Designing a minibinder for a FeoA domain

A methionine on a short helix sits in the middle of the binding site on this FeoA domain protein from Planctomycetaceae, with nonpolar and charged residues nearby. Nothing here has been tested at the bench: all structures and binding effects are computed.

Target sequence: MICPAPTVPLDMLRSGEAGQVTEILGDVGSVNRIEEMGLRRGTIIRVLQSGSPLILAHGNHRLCFRPEPSTTVLVDLIPGEPAPMRDSSPSTFA

Starting binder, 86 residues: NKEKIKKIIEIIKKVIKVFEKKAKKGKKKLSKKLRIAYAIIVKAAYNLLSDSQRDEMREIVLHSNNYLDALKKIIEFLEKILKESQ

Here is the predicted structure of the unmutated complex.
């Protein structure tokens, strides 16, 4: 049985995992900065490098995002892949 | 830190009661507010953990059947950490 894809903080994702941004929470200035870098609701991202900073892929662009305690970026995990926590393999896409 | 982890556990216990009440009413769909509360709690707890503890918390969150199951496992995990840190 396939588990539902949870809504989780972006901070939790590791290399190879992808999600769709659902919420950006924080003060107006912080939210504006995050959105200006390209992380808006509906954006699909894949984590290239976990940690601080996170390196994210959005299409052909790479984004550097530094998590902060006062701001929260939430994503819905994109289901249908085994969780390749160690690396990603392009041949595993269904 | 132990005090922050204890506070998070208390918050999770309150959230579990809300989730259980919704389940008793047969609600399958969680409100946006509850899903956001869950994710904020997860972020707060995750930030307090060591790298190896973070790996374990990820396994709980990513492989649980639903939010309620995940919250129950997170409490068990955090309580274990408190025992080991005392």
């Amino acid at each position: 049985m396939i588990c539902p894809a949870p809504t989780v903080p972006l901070d939790m994702l590791r290399s190879g995992e992808a999600g769709q941004v659902t919420e950006i929470l924080g003060d107006v200035g912080s939210v504006n900065r995050i959105e200006e870098m390209g992380l808006r609701r509906g954006t699909i991202i894949r984590v290239l490098q976990s940690g601080s900073p996170l390196i994210l892929a959005h299409g052909n662009h790479r984004l550097c995002f530094r998590p902060e305690p006062s701001t929260t970026v939430l994503v819905d995990l994109i289901p249908g892949e085994p969780a390749p926590m160690r690396d990603s393999s392009p041949s595993t896409f269904a | 830190n132990k005090e922050k982890i204890k506070k998070i556990i208390e918050i999770i216990k309150k959230v579990i009661k809300v989730f259980e009440k919704k389940a008793k009413k047969g609600k399958k769909k969680l409100s946006k507010k509850l899903r956001i509360a869950y994710a904020i709690i997860v972020k707060a707890a995750y930030n307090l953990l060591s790298d190896s503890q973070r790996d374990e918390m990820r396994e709980i969150v990513l492989h649980s059947n639903n939010y309620l199951d995940a919250l129950k496992k997170i409490i068990e995990f955090l309580e274990k950490i408190l025992k080991e840190s005392q």

That methionine is the target's M12, initially touched by binder residues V42 and Y46 on helix 2 and R58 and V61 on helix 3. Each round mutates the binder, beginning from the best design so far.

True or false: L62->F, replacing a helix 3 leucine that rests on the target's L77, would outperform the starting design? False, the two are predicted to tie. F62 keeps L77 and also reaches the target's V8 and M12. This nonpolar patch seems to have room for a ring without rewarding it, so L62 stays.

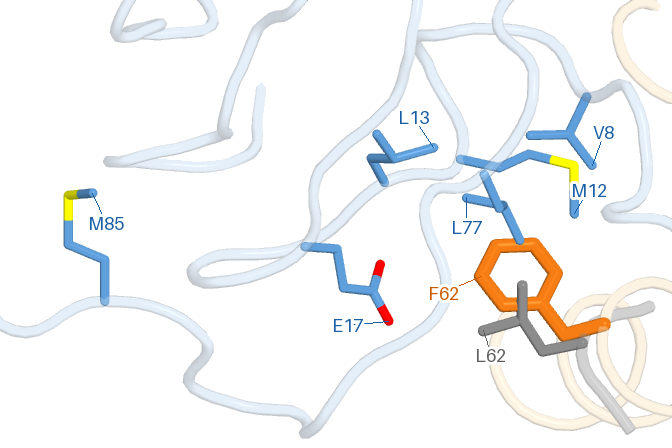
L62->F near target V8, M12 and L77, with the old side chain gray, the new one orange and target residues blue. These views use one predicted model apiece and draw its polar contacts as dashes; the text follows the consensus of the predictions, so the two can differ.

Would V42->W and L62->W hurt binding, given that V42 lies against the target's P9 and M12, and L62 against L77? Yes, they are predicted to hurt badly. Both tryptophans keep those partners, but binder I36 loses target E23 and L74, and binder K43 comes away from P9. The added bulk may prevent helix 2 from seating, though neither mutation can be blamed alone.

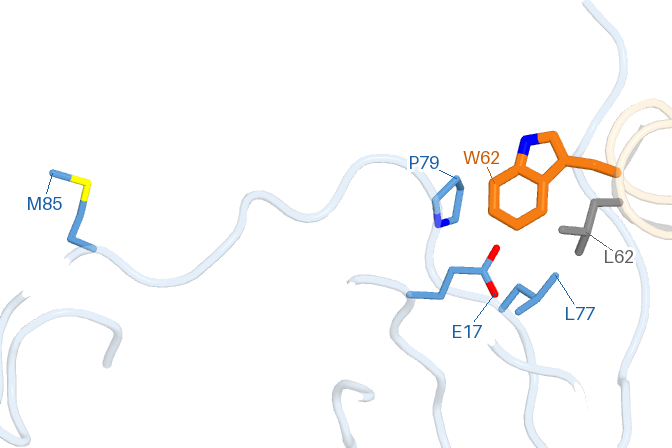
L62->W near target E17, L77 and P79.

Do K32->I and I40->W sacrifice binding strength, when K32 forms a salt bridge with the target's E23 and I40 only grazes L25? Yes, predicted strength falls. I32 has no lasting partner, W40 settles against target P69, S70 and T71, and the binder shifts, with I36 leaving E23 and L74 for L25. The missing charge pair, the large ring or both could be responsible.

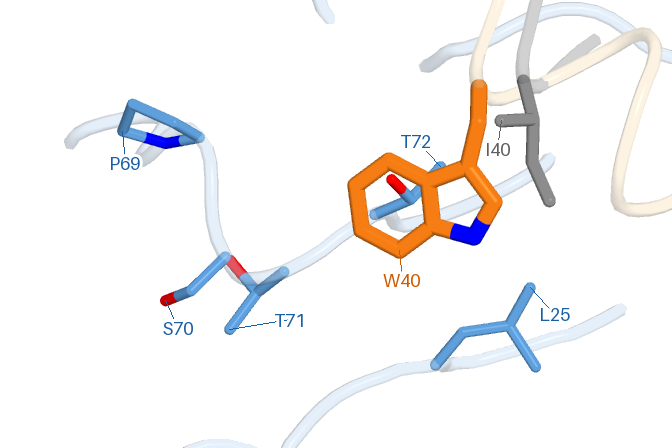
I40->W near target L25, P69, S70 and T71.

How does S64->A rate, at a binder loop position with no regular hold on the target? Neutral, the prediction says. Alanine finds no partner either, so losing the hydroxyl probably leaves the interface alone.

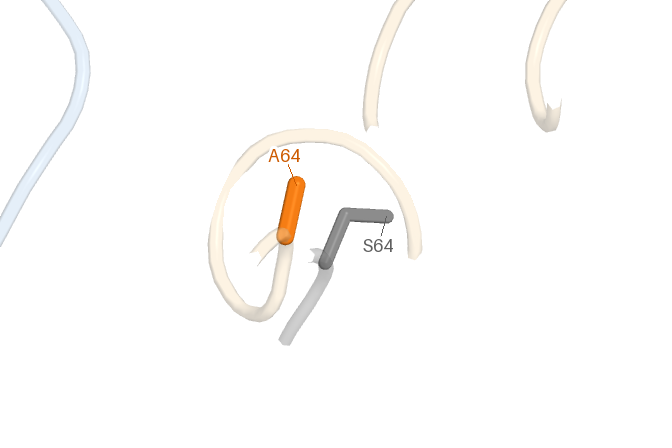
S64->A, with no target residue close enough to draw.

True or false: Y46->L and L62->K, replacing side chains that touch the target's M12 and L77 respectively, would beat the best design so far? False, the pair is expected to underperform. L46 still meets M12, while K62 leaves L77 for a salt bridge with target E17, which binder R58 loses. Binder E59 also pairs with target R14, but rearranged charge pairs may not repay a smaller nonpolar cover.

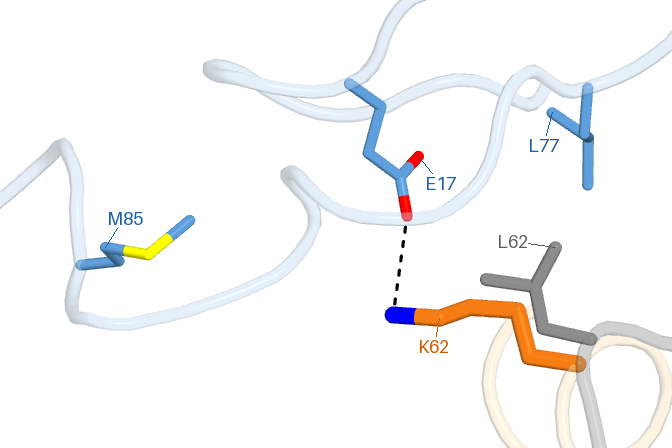
L62->K near target E17 and L77.

Would R58->E and N65->A weaken the binder's grip? R58 leans on the target's M12 and R14, hydrogen-bonds to the M12 backbone and pairs with E17, while N65, in a loop, skims target C3. Yes, binding is predicted to suffer. E58 still touches M12 but loses the hydrogen bond and brings a like charge to E17, and A65 only brushes I2 and C3. The charge reversal is the likelier cause, though it is not isolated.

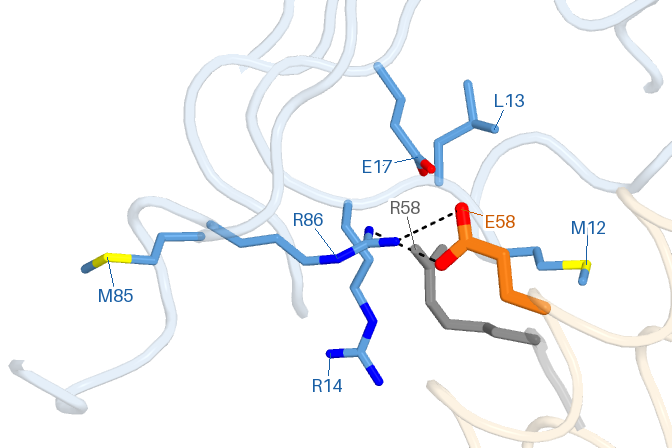
R58->E near target M12, R14 and E17.

Does N65->Q, lengthening the residue that skims the target's C3, cost any binding strength? No, predicted strength is preserved. Q65 is just as loosely associated with C3, so the longer amide apparently finds nothing useful. N65 stays.

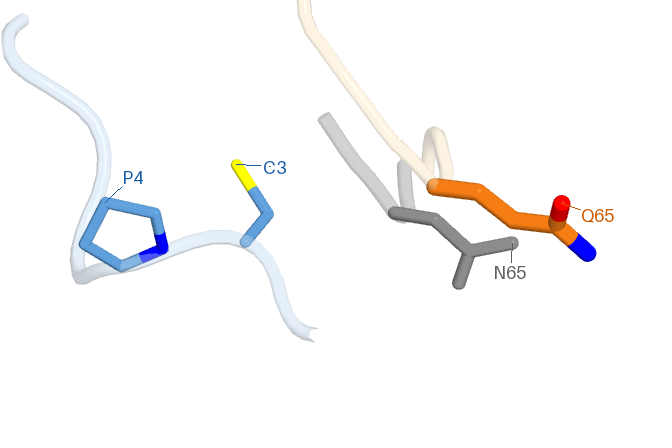
N65->Q near target C3 and P4.

How do I40->P and L62->K rate, with I40 grazing the target's L25 and L62 resting on L77? Harmful, by prediction. P40 brushes target T72, and K62 lies against L77 this time. Binder K32 loses its salt bridge with E23, and binder R35 takes it up. Proline lacks the backbone hydrogen that a helix needs and may distort helix 2, although the lysine could share the blame.

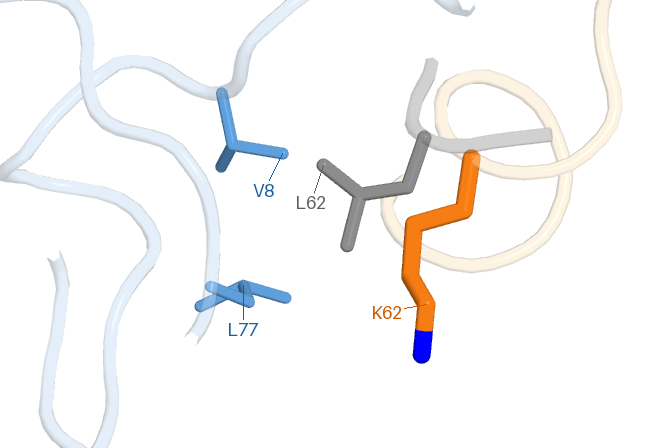
L62->K near target V8 and L77, with the old binder laid onto the new pose.

True or false: Y38->R, at a helix 2 position just in reach of the target's T7, would bind better than the best design so far? False, the prediction is a tie. R38 only skirts P6 and T7. Binder R35 gains a hydrogen bond to T7 while L62 leaves L77, so small gains and losses may cancel. Y38 stays.

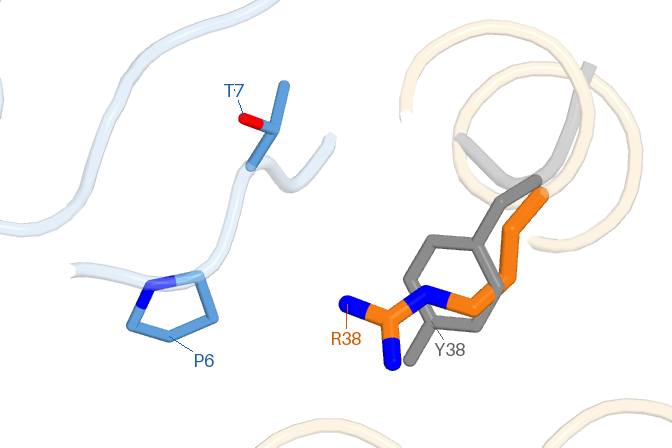
Y38->R near target P6 and T7.

Would Y46->W and N47->D hurt binding, where Y46 lies on the target's M12 and N47 grazes D11? No, they are predicted to help, and both are carried forward. W46 spans D11 and M12. Binder K43 closes on D11 and I40 on L25, though L62 leaves L77. Since D47 puts a like charge beside D11, the broader ring is the more plausible benefit, but neither mutation is tested alone.

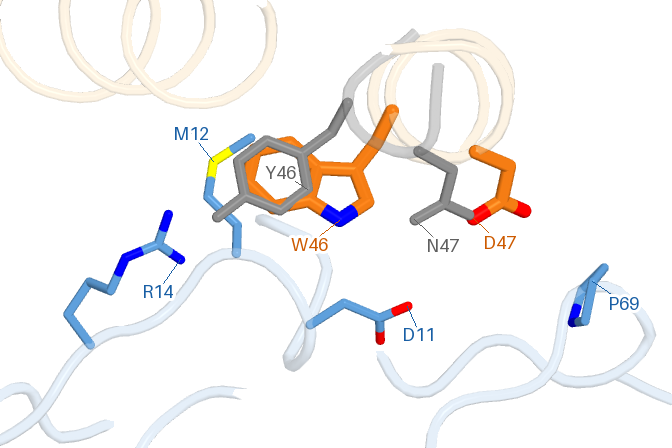
Y46->W and N47->D near target D11, M12 and R14.

Does K80->E, on helix 4 and without a regular target partner, sacrifice strength? No, computed binding holds level. E80 makes no lasting contact either, so its charge is probably too remote to matter. K80 stays.

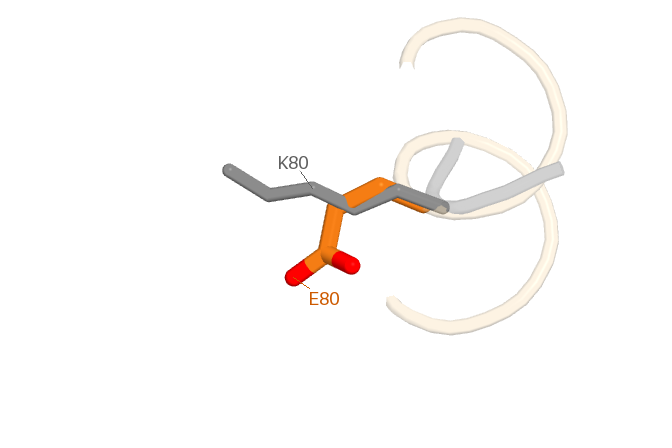
K80->E, with no target residue close enough to draw.

How do R35->K and Y38->W rate, replacing residues that each touch the target's T7 only lightly? Neutral, most likely. K35 remains marginal, W38 hydrogen-bonds to the T7 backbone, and binder Y67 reaches target I2. These additions at the rim seem to be worth little, and neither mutation is kept.

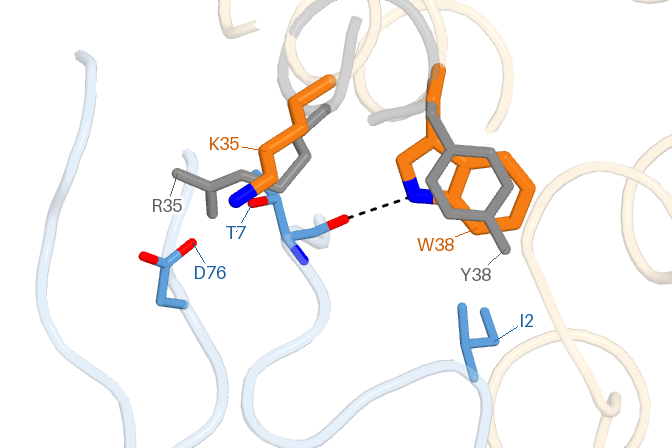
R35->K and Y38->W near target I2, T7 and D76.

True or false: I36->M and Y67->F would outdo the best design so far? I36 sits against the target's E23 and L74, while Y67, on helix 4, touches P6 and hydrogen-bonds to the T7 backbone. False, they are predicted to tie. M36 keeps only E23, and F67, lacking the hydroxyl, loses its hold. The contacts do not explain why this costs so little. Neither mutation is kept.

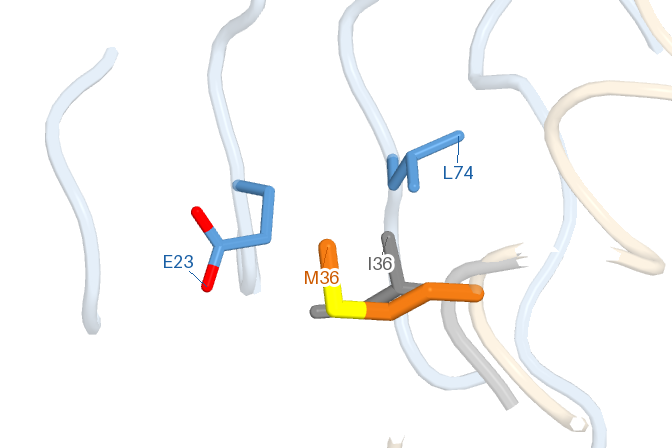
I36->M near target E23 and L74.

Would Y38->T and R58->E loosen binding, with Y38 brushing the target's T7 and R58 engaging M12, R14 and E17? Yes, the predicted loss is large. T38 falls out of contact. E58 forms a salt bridge and a backbone hydrogen bond with R14, but faces the like charge of E17. Binder D55 loses its own bridge to R14, V42 leaves P9, and K43 fits less closely against D11. Both rounds containing E58 fare poorly, suggesting that arginine suits this spot, though the smaller residue at 38 may contribute.

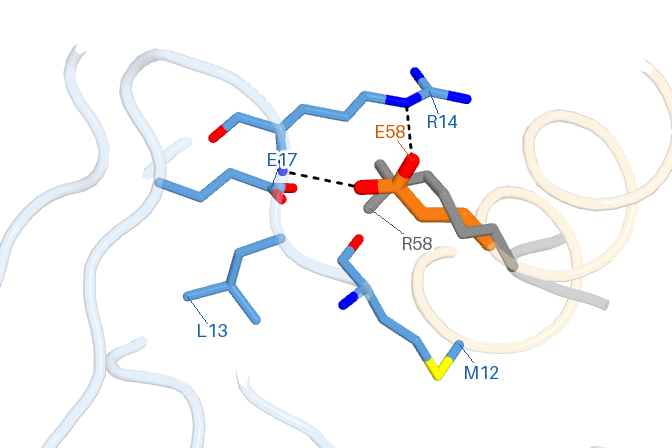
R58->E near target M12, R14 and E17.

Does I81->V, trimming a helix 4 residue that has no regular contact with the target, give up strength? No, strength is expected to be preserved. V81 also stays clear of the target, and the binder apparently tolerates the missing carbon. I81 stays.

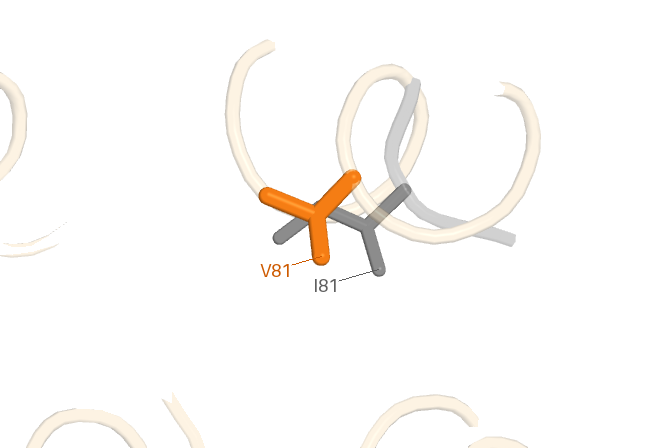
I81->V, with no target residue close enough to draw.

How does A39->G rate, removing a helix 2 methyl group that now presses on the target's T7 and L74? Beneficial, according to the prediction, and it is kept. G39 only lightly meets T7, P9 and L74. Glycine usually destabilizes helices, but here it may let the helix settle more comfortably against the target's strands. The contacts alone do not establish that.

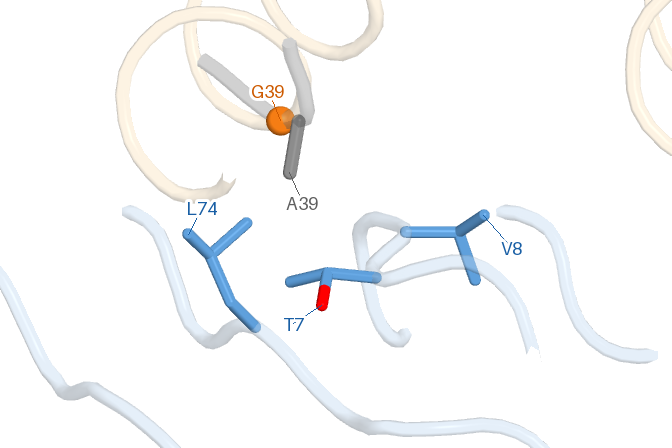
A39->G near target T7, V8 and L74.

The best design overall carries A39->G, Y46->W and N47->D. It is predicted to bind far better than the starting design, with a confidently modelled interface.

Final binder: NKEKIKKIIEIIKKVIKVFEKKAKKGKKKLSKKLRIAYGIIVKAAWDLLSDSQRDEMREIVLHSNNYLDALKKIIEFLEKILKESQ

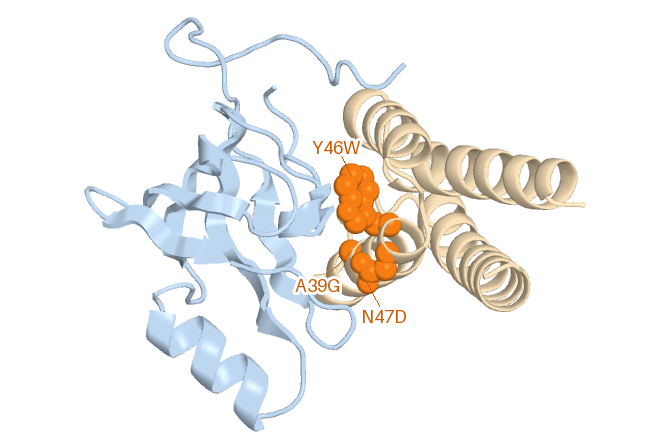
The final complex, with the target pale blue, the binder pale orange and side chains that differ from the start as orange spheres.

What does this target want from a binder? The predictions favor a nonpolar cover for its M12, made of compact valines at binder positions 42 and 61 and a broad ring at 46, where tryptophan helps in company with D47. They favor keeping binder R58 for target E17 and the M12 backbone, D55 for R14, K43 for D11 and the E68 backbone, and K32 for E23. Along the target's strands, they favor glycine at binder position 39, with isoleucines at 36 and 40 meeting L74 and L25.

Binder positions 35, 38, 64, 65, 67, 80 and 81 tolerate some substitution without predicted gain, as does 36, and 62 accepts leucine or phenylalanine. The predictions argue most consistently against glutamate at 58 and lysine at 62, and also against tryptophans at both 42 and 62, tryptophan or proline at 40, isoleucine at 32 and leucine at 46. Each warning comes from paired mutations, so individual blame remains uncertain.